# Mutational Analysis of an Antibody Fv Designed Against an EthD Domain-Containing Protein

The target was an EthD domain-containing protein from Actinomycetes.

Target sequence: MIKMIVLIKRRPDISAEEFGRYYEYEHAPLAARLLPAHVAAAIKDYRQDHAVRIGRGKTDPAYDCVTEFEFEDVAGLRIWTDWYRGEGGAALRVDEENFMDVGERVILVTEVRPTALGAPC

Starting Fv, numbered sequentially along each chain: VH: QVQLVQSGAEVKKPGASVKVSCKASGYTFTDNFLHWVRQAPGQGLEWMGYIDPGIGITKYAQNFQDRVTMTRDTSISTAYMELSRLRSDDTAVYYCARVNPESGVSGGFDYWGQGTTVTVSS VL: DIVMSQSPSSLSASVGDRVTITCKSSQSLYFSGKGKNYLAWYQQKPGKSPKLLIYWASTRESGVPDRFSGSGSGTDFTLTISSLQPEDFATYYCQQSWGPPTFGQGTKLEIK

Predicted complex (target, then binder):
């Protein structure tokens, strides 16, 4: 299992609430509409982990969202990357500029290593 | 041509459930969100929720959260809205509506079903 | 929830009149990321489903006559019918789509 972790900051001129709303209701659905079937099949899981502000101090989190893409292997990741960086992904990359600070985005490709904490069912 | 065709009128007693269908044609069913909106007699429009028919994800209006279920069958391009524990104030016309494909959710609803009258009476 | 308030609740007008309907939202509908206001206008005739007229506050839906226009930004929006026709007898609703969709209470337009 290969997981691509994307750390995202919002544009400085939009609020955390605007960022979360736009990502969930506009950007992620746009991605779902644009994906060819073969690219969609390569993505085993796609989720957004939106930062939660805990406590009274209102300290901004380091990032606004962590987006996770899960692939069976590196070949699956390359199917996504080739599409995203190519002509097919152009509308998605343009849409990122509407709510993300793309210059602050961090991408990490990881190998998933699960830890068993209980008896299997 | 885009069409949303809904199931026929229903008469129900309080405490029952109703399931309204919405069959889409003239576009790719899984490409657009479908929303459900109702209108009580002589009243305005009230949003109930939506479904993404591609992946089955739903979101419900807060005041319907515990009584509404939205589903779909992609093999027949049909969405469903089920409202349980009916009350007399659930008497309304129920509409399905398509999100504008050019603008997404921000562009309103470009096509509506013909409406399904649900009457809840003793 | 974002509250939408329409004014007036009803009005009567003659064919050929210029008609203006206003809509106010409890919070701004403008998103600087896209430069759009998340507001739509609908027409509903008795016994019929609503018909989309205007989206993004000022963009006319395809097939809608050019006598219908929308304007405004932020919290204040206006639908204008420049020369009222007999077929324009209807109820008009504004709707926001920034939050969970909410509608104005409607404006009933009666033709004298």
């Amino acid at each position: 299992m290969i997981k691509m972790i994307v750390l995202i900051k919002r544009r400085p001129d939009i609020s955390a609430e605007e960022f979360g709303r736009y990502y969930e209701y506009e950007h992620a659905p746009l991605a779902a509409r644009l994906l060819p079937a073969h690219v969609a099949a390569a993505i085993k899981d796609y989720r957004q982990d939106h930062a939660v502000r805990i406590g009274r101090g209102k300290t901004d989190p380091a990032y606004d969202c962590v987006t996770e893409f899960e692939f069976e292997d590196v070949a699956g990741l390359r199917i996504w990357t080739d599409w995203y960086r190519g002509e097919g992904g152009a509308a998605l990359r343009v849409d990122e500029e509407n709510f993300m600070d793309v210059g602050e985005r961090v991408i990490l490709v990881t190998e998933v290593r699960p830890t068993a904490l209980g008896a299997p069912c | 041509q885009v069409q949303l065709v809904q199931s026929g009128a229903e008469v129900k007693k309080p405490g029952a459930s109703v399931k309204v269908s919405c069959k889409a044609s003239g576009y790719t069913f899984t490409d657009n969100f479908l929303h459900w909106v109702r209108q009580a007699p002589g009243q305005g429009l009230e949003w109930m929720g939506y479904i993404d028919p591609g992946i089955g994800i739903t979101k419900y209006a807060q005041n319907f959260q515990d009584r509404v279920t939205m589903t779909r069958d992609t093999s027949i391009s049909t969405a469903y809205m089920e409202l349980s524990r009916l009350r007399s104030d659930d008497t309304a016309v129920y509409y399905c509506a398509r999100v504008n494909p050019e603008s997404g959710v921000s562009g309103g609803f470009d096509y509506w079903g013909q409406g399904t009258t649900v009457t809840v009476s003793s | 929830d974002i509250v939408m308030s329409q004014s007036p609740s009803s009005l009567s007008a003659s064919v050929g009149d210029r008609v203006t309907i206003t809509c106010k939202s409890s919070q701004s509908l403008y998103f600087s990321g896209k430069g759009k206001n998340y507001l739509a206008w609908y027409q509903q005739k008795p016994g019929k489903s609503p018909k989309l007229l205007i989206y993004w506050a000022s963009t006319r839906e395809s097939g809608v006559p050019d006598r219908f226009s929308g304007s405004g930004s932020g919290t204040d929006f206006t639908l204008t019918i420049s020369s009222l026709q007999p077929e324009d007898f209807a109820t008009y609703y504004c709707q926001q789509s920034w939050g969970p969709p909410t509608f104005g209470q409607g404006t009933k337009l009666e033709i004298k």

All structures and binding outcomes described here were predicted by computation, and none was measured in an assay.

## 1. Light-chain K34N

Light-chain K34, in CDR-L1, lay against target Y22 and N98. With K34N, the target was predicted to be held more tightly, and this mutant became the working design.

The asparagine only grazed those residues, but contacts appeared elsewhere: heavy-chain F33 with target R33, heavy-chain V105 with target P29, and light-chain W98 with target Y22. The gain may have reflected a resettling of the wider interface.

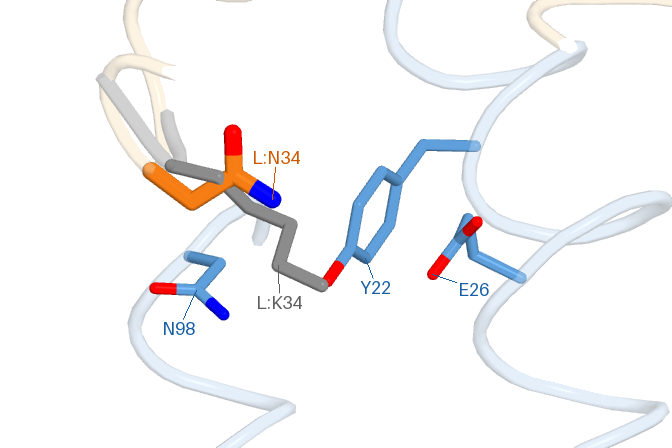
Light-chain K34N with target Y22, E26 and N98, showing the old side chain in gray, the new one in orange and target residues in blue. Each close-up shows one of several predicted models, with close polar atoms joined by dashes; the text goes by what most predictions agree on, which may be fewer bonds.

## 2. Heavy-chain S106R/light-chain Y30I

Heavy-chain S106, in CDR-H3, hydrogen-bonded to target E26, while light-chain Y30, in CDR-L1, made marginal contact with target E18. Predicted affinity for the S106R/Y30I mutant fell sharply, and neither mutation was kept.

The complex could not be modelled reliably, so no new contacts could be assigned. Arginine may have been too large for the serine's site, but the effects of the two mutations could not be separated.

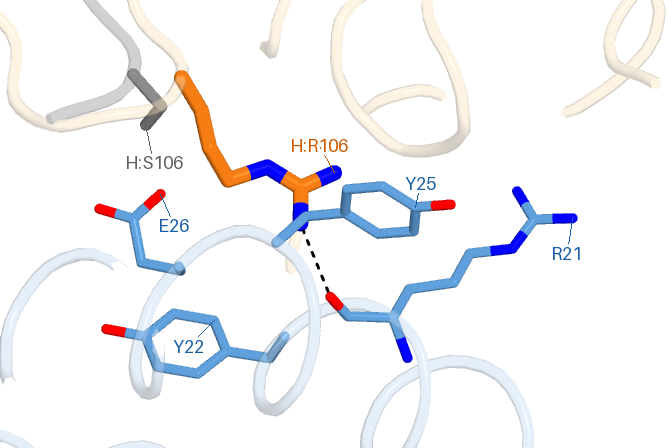
Heavy-chain S106R with target R21, Y22, Y25 and E26.

## 3. Heavy-chain D31W

Heavy-chain D31, in CDR-H1, hydrogen-bonded through its backbone to target R33. Relative to the working design, D31W was predicted to make the Fv a poorer binder, and it was set aside.

The tryptophan scarcely reached R33, and heavy-chain I55 lost contact with target A32, although heavy-chain K59 gained a hydrogen bond to target Y25. The bulky ring probably disturbed the local fit without finding a surface to cover.

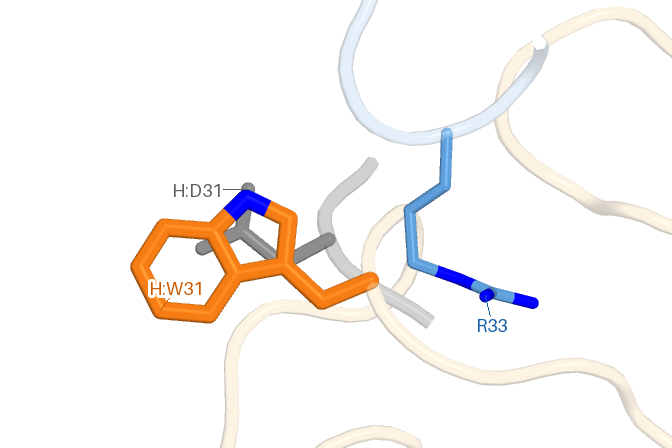
Heavy-chain D31W with target R33.

## 4. Heavy-chain G54N

Heavy-chain G54, in CDR-H2, had no persistent contact with the target. G54N pushed computed binding upward and was carried forward.

The asparagine hydrogen-bonded to the backbone of target A32, R33 and L35, and heavy-chain D52 gained a bond to the backbone of R33. Here a target helix gave way to a loop. Helix ends commonly expose unpaired backbone groups, and the amide appeared well placed to satisfy them.

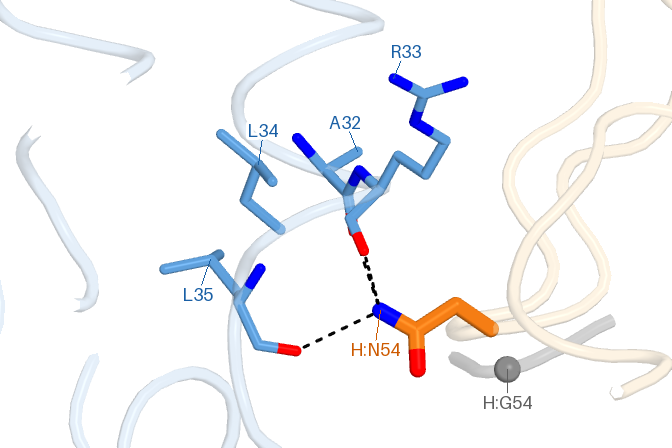
Heavy-chain G54N with target A32, R33, L34 and L35.

## 5. Light-chain G33N

The backbone of light-chain G33, in CDR-L1, formed a hydrogen bond with target R11. The calculations indicated that G33N strongly disfavored complex formation, so glycine was retained.

The asparagine rested against target N98 and bonded to its backbone, but the R11 bond disappeared, as did that between heavy-chain D52 and the target R33 backbone. Glycine permits backbone angles that are costly for other residues, and the loop may have needed this freedom to reach R11.

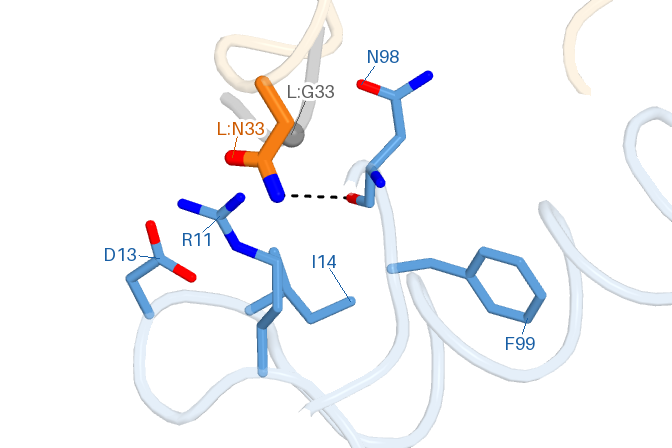
Light-chain G33N with target R11, D13, I14, N98 and F99.

## 6. Heavy-chain D52N

Heavy-chain D52, in CDR-H2, hydrogen-bonded to the backbone of target R33. The D52N mutant showed essentially unchanged binding in the predictions and was not adopted.

The asparagine instead touched target A32 and bonded to its backbone. One backbone interaction seemed to substitute for another, suggesting that the negative charge was not essential.

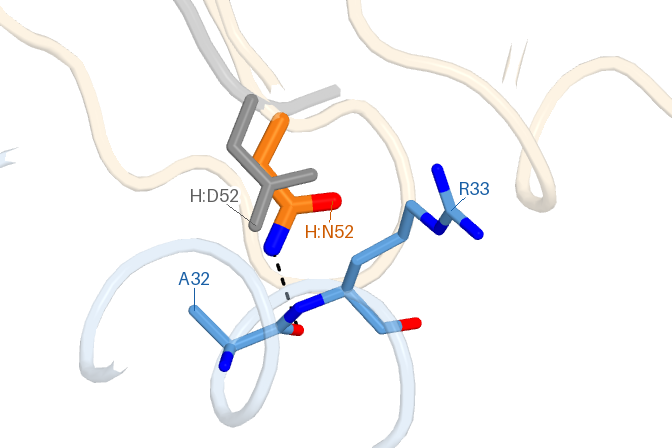
Heavy-chain D52N with target A32 and R33.

## 7. Heavy-chain I55L

Heavy-chain I55, in CDR-H2, rested against target A32. After I55L, the Fv was expected to hold the target more tightly, and the mutation entered the working design.

Leucine kept the A32 contact and also reached target L35 and A40. The two isomers are similarly hydrophobic, but leucine branches farther from the backbone, a shape that probably matched this small nonpolar patch more closely.

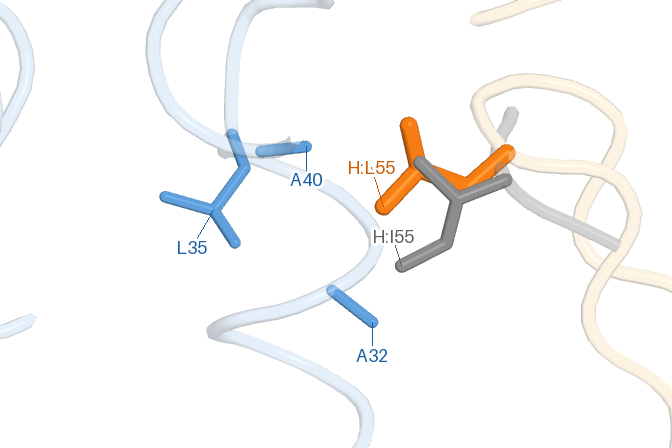
Heavy-chain I55L with target A32, L35 and A40.

## 8. Heavy-chain V105I

Heavy-chain V105, in CDR-H3, sat against target E26, P29 and L30. Predicted affinity for the V105I mutant stayed about the same, and valine was kept.

Isoleucine touched the same residues. The site apparently had room for an extra carbon but offered it little additional surface.

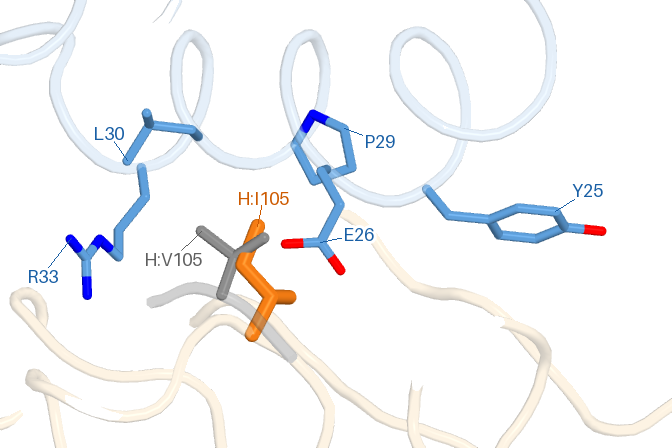
Heavy-chain V105I with target Y25, E26, P29, L30 and R33.

## 9. Heavy-chain L55F

Heavy-chain L55 covered the patch formed by target A32, L35 and A40. Compared with the working design, the L55F mutant was predicted to be a much poorer binder and was discarded.

Phenylalanine contacted the same patch, but heavy-chain D52 and N54 both lost their hydrogen bonds to the backbone of target R33, and D52 also lost its packing against that residue. The larger ring probably propped CDR-H2 away from the helix end.

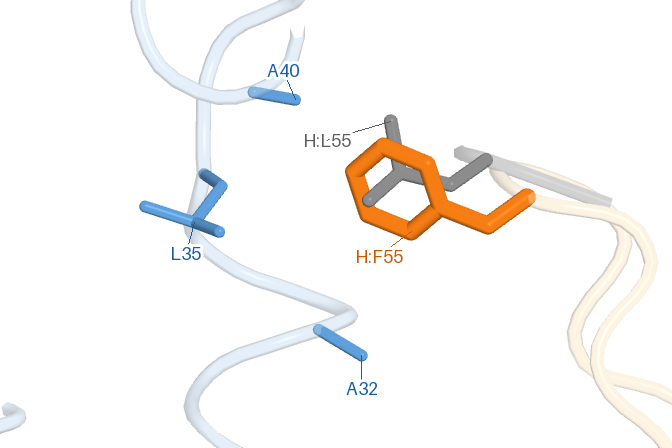
Heavy-chain L55F with target A32, L35 and A40.

## 10. Light-chain P100I

Light-chain P100, in CDR-L3, leaned on target Y25. P100I left computed binding roughly where it had been, and proline remained.

Isoleucine preserved the Y25 contact. Either side chain could offer nonpolar surface to the aromatic ring, so the rigidity of proline seemed to matter little.

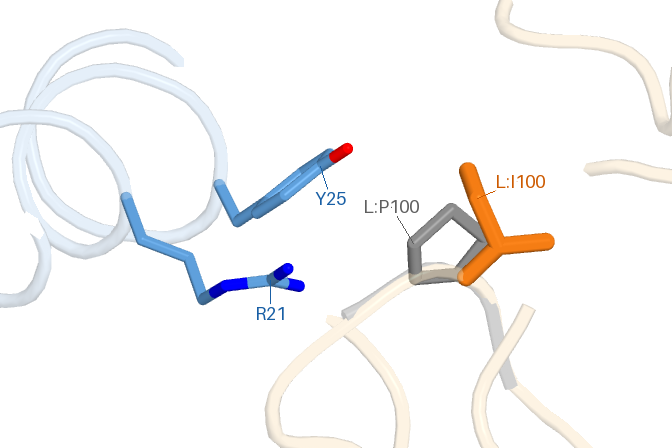
Light-chain P100I with target R21 and Y25.

## 11. Light-chain S32T/N34K

In CDR-L1, light-chain S32 hydrogen-bonded to the backbone of target D13, while light-chain N34 only brushed target Y22 and N98. The calculations indicated that S32T/N34K favored complex formation, and both mutations were carried forward, restoring the original lysine.

The threonine lay against D13 and hydrogen-bonded to target E18 through both its side chain and its backbone. The lysine again extended along Y22 and N98. Because removing this lysine had helped in the first mutant, threonine was a plausible source of the gain. However, S32T was never tested alone and the heavy chain had since changed, so the benefit could be assigned only to the pair.

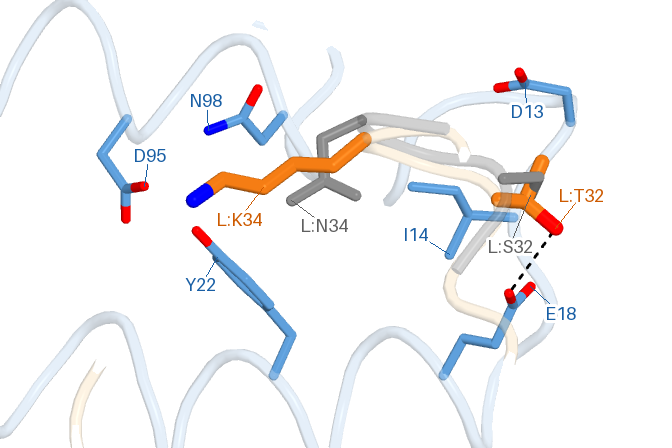
Light-chain S32T/N34K with target D13, I14, E18, Y22, D95 and N98.

## 12. Heavy-chain N54L

Heavy-chain N54 hydrogen-bonded to the backbone of target A32, R33 and L35 and also lay against R33. The N54L mutant showed far poorer predicted binding, and asparagine was retained.

Leucine still touched R33 but made none of those bonds. Target R33 gained a hydrogen bond with the backbone of heavy-chain T30 and a salt bridge with heavy-chain D52, while its own backbone lost the bond to D52. Heavy-chain L55 also parted from target A40. The new polar contacts apparently could not replace an amide fitted to the helix end.

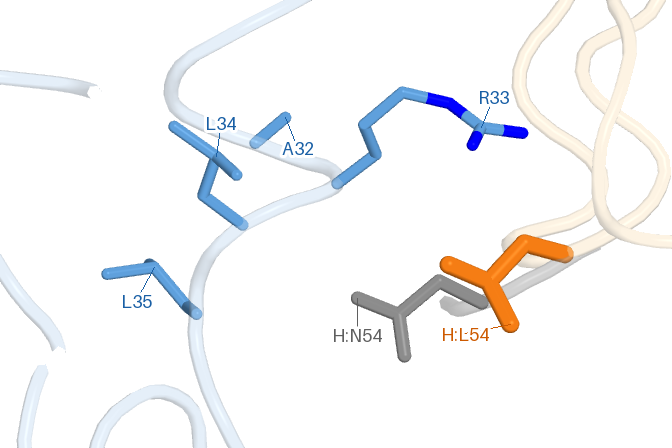
Heavy-chain N54L with target A32, R33, L34 and L35.

## 13. Heavy-chain Y50F

Heavy-chain Y50, in CDR-H2, made only glancing contact with target P29. With Y50F, the target was predicted to be held more weakly, and the mutation was rejected.

Phenylalanine made fuller contact with P29, so the contacts did not explain the result. The tyrosine hydroxyl may have had a role within the Fv itself.

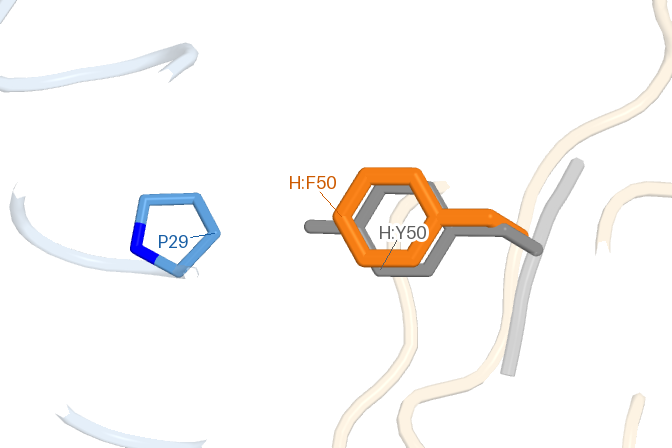
Heavy-chain Y50F with target P29.

## 14. Heavy-chain Y50V

Heavy-chain Y50, which still only skimmed target P29, was next replaced with valine. Predicted affinity for the Y50V mutant went down, and tyrosine again stayed.

Valine made no lasting contact with the target. Heavy-chain V105 gained contact with target L30, but its backbone bond to target E26 passed to heavy-chain S106, which also bonded to the target Y25 backbone. Together with Y50F, this suggested that the whole tyrosine, hydroxyl included, helped support the binding loops.

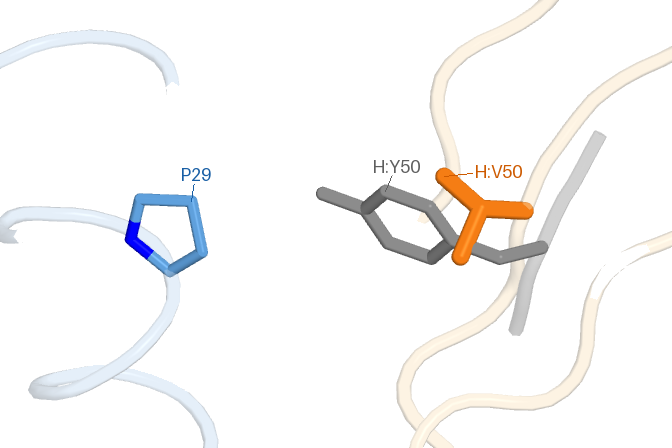
Heavy-chain Y50V with target P29.

## 15. Heavy-chain V105S

At this stage, heavy-chain V105 rested against target E26 and P29 and bonded to E26 through its backbone. V105S was predicted to leave the Fv a far poorer binder than the working design, and it was not kept.

Serine hydrogen-bonded to E26 and to the target Y25 backbone, and light-chain Y38 gained a bond to E26. However, the valine's packing was gone, and heavy-chain D52 and N54 no longer pressed against target R33. Polar groups must shed water to pair, so the new bonds probably repaid little of the lost nonpolar contact.

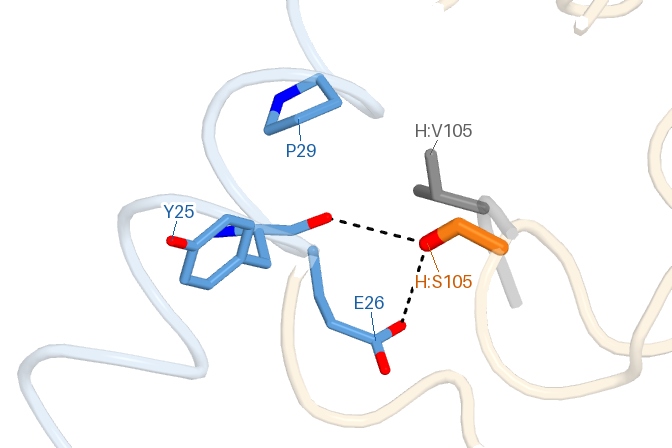
Heavy-chain V105S with target Y25, E26 and P29.

## 16. Heavy-chain V105P

Heavy-chain V105, with its contacts to target E26 and P29, was then changed to proline. V105P pushed computed binding downward, and valine remained.

Proline touched E26 but not P29, and the backbone bond was lost, consistent with proline's lack of an amide hydrogen. Light-chain Y38 gained a bond to E26, while light-chain W98 lost contact with target Y22. Retaining some packing may explain why the penalty was milder than for serine.

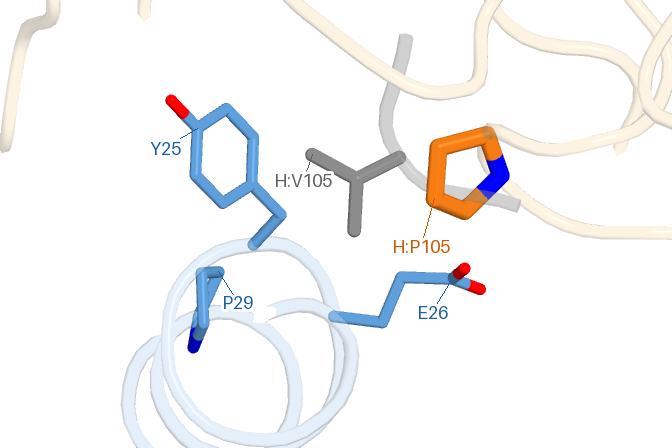
Heavy-chain V105P with target Y25, E26 and P29.

## 17. Light-chain Y38F

Light-chain Y38, in CDR-L1, lay against target E26. The calculations indicated that Y38F was approximately neutral toward complex formation, and the working design was unchanged.

Phenylalanine kept the E26 contact and added one with target Y22. The tyrosine made no hydrogen bond to the target in the working design, which probably made its hydroxyl dispensable.

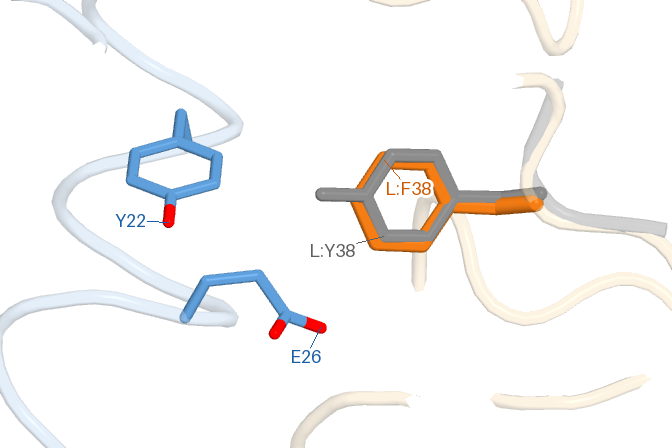
Light-chain Y38F with target Y22 and E26.

## The best design and the preferences of the target

The best design was mutant 11, which differed from the start by heavy-chain G54N/I55L and light-chain S32T. It was predicted to bind far better than the starting Fv, and its interface was modelled with confidence.

Final Fv: VH: QVQLVQSGAEVKKPGASVKVSCKASGYTFTDNFLHWVRQAPGQGLEWMGYIDPNLGITKYAQNFQDRVTMTRDTSISTAYMELSRLRSDDTAVYYCARVNPESGVSGGFDYWGQGTTVTVSS VL: DIVMSQSPSSLSASVGDRVTITCKSSQSLYFTGKGKNYLAWYQQKPGKSPKLLIYWASTRESGVPDRFSGSGSGTDFTLTISSLQPEDFATYYCQQSWGPPTFGQGTKLEIK

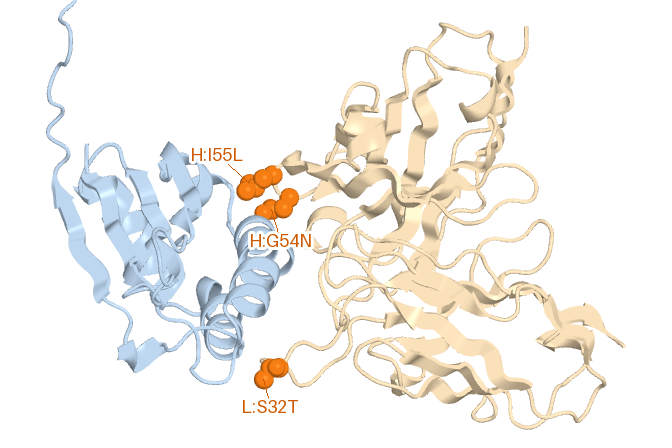
The final complex, with the target in pale blue, the Fv in pale orange and side chains that differ from the start as orange spheres.

At the helix end around target A32 to L35, the predictions favored a closely fitted CDR-H2, with asparagine at heavy-chain position 54 to bond to the target backbone and leucine at 55 to cover the adjacent nonpolar patch. Leucine at 54 and phenylalanine at 55 were strongly disfavored, whereas position 52 accepted either aspartate or asparagine.

Over target E26 and P29, they favored a branched hydrophobic residue with a free backbone amide at heavy-chain position 105, where valine and isoleucine outperformed serine and proline. Along the same helix, light-chain position 38 accepted tyrosine or phenylalanine, and position 100 proline or isoleucine. Heavy-chain F33 and light-chain F31 and W98 supplied further aromatic contacts but were never varied.

In CDR-L1, the predictions favored glycine at light-chain position 33, bonded to target R11, flanked by the combination of threonine facing target E18 and lysine along target Y22 and N98. Elsewhere, they argued against tryptophan at heavy-chain position 31, the heavy-chain S106R/light-chain Y30I pair, and both replacements of heavy-chain Y50. Overall, they favored modestly sized side chains that added contacts while leaving the neighboring packing and backbone bonds intact.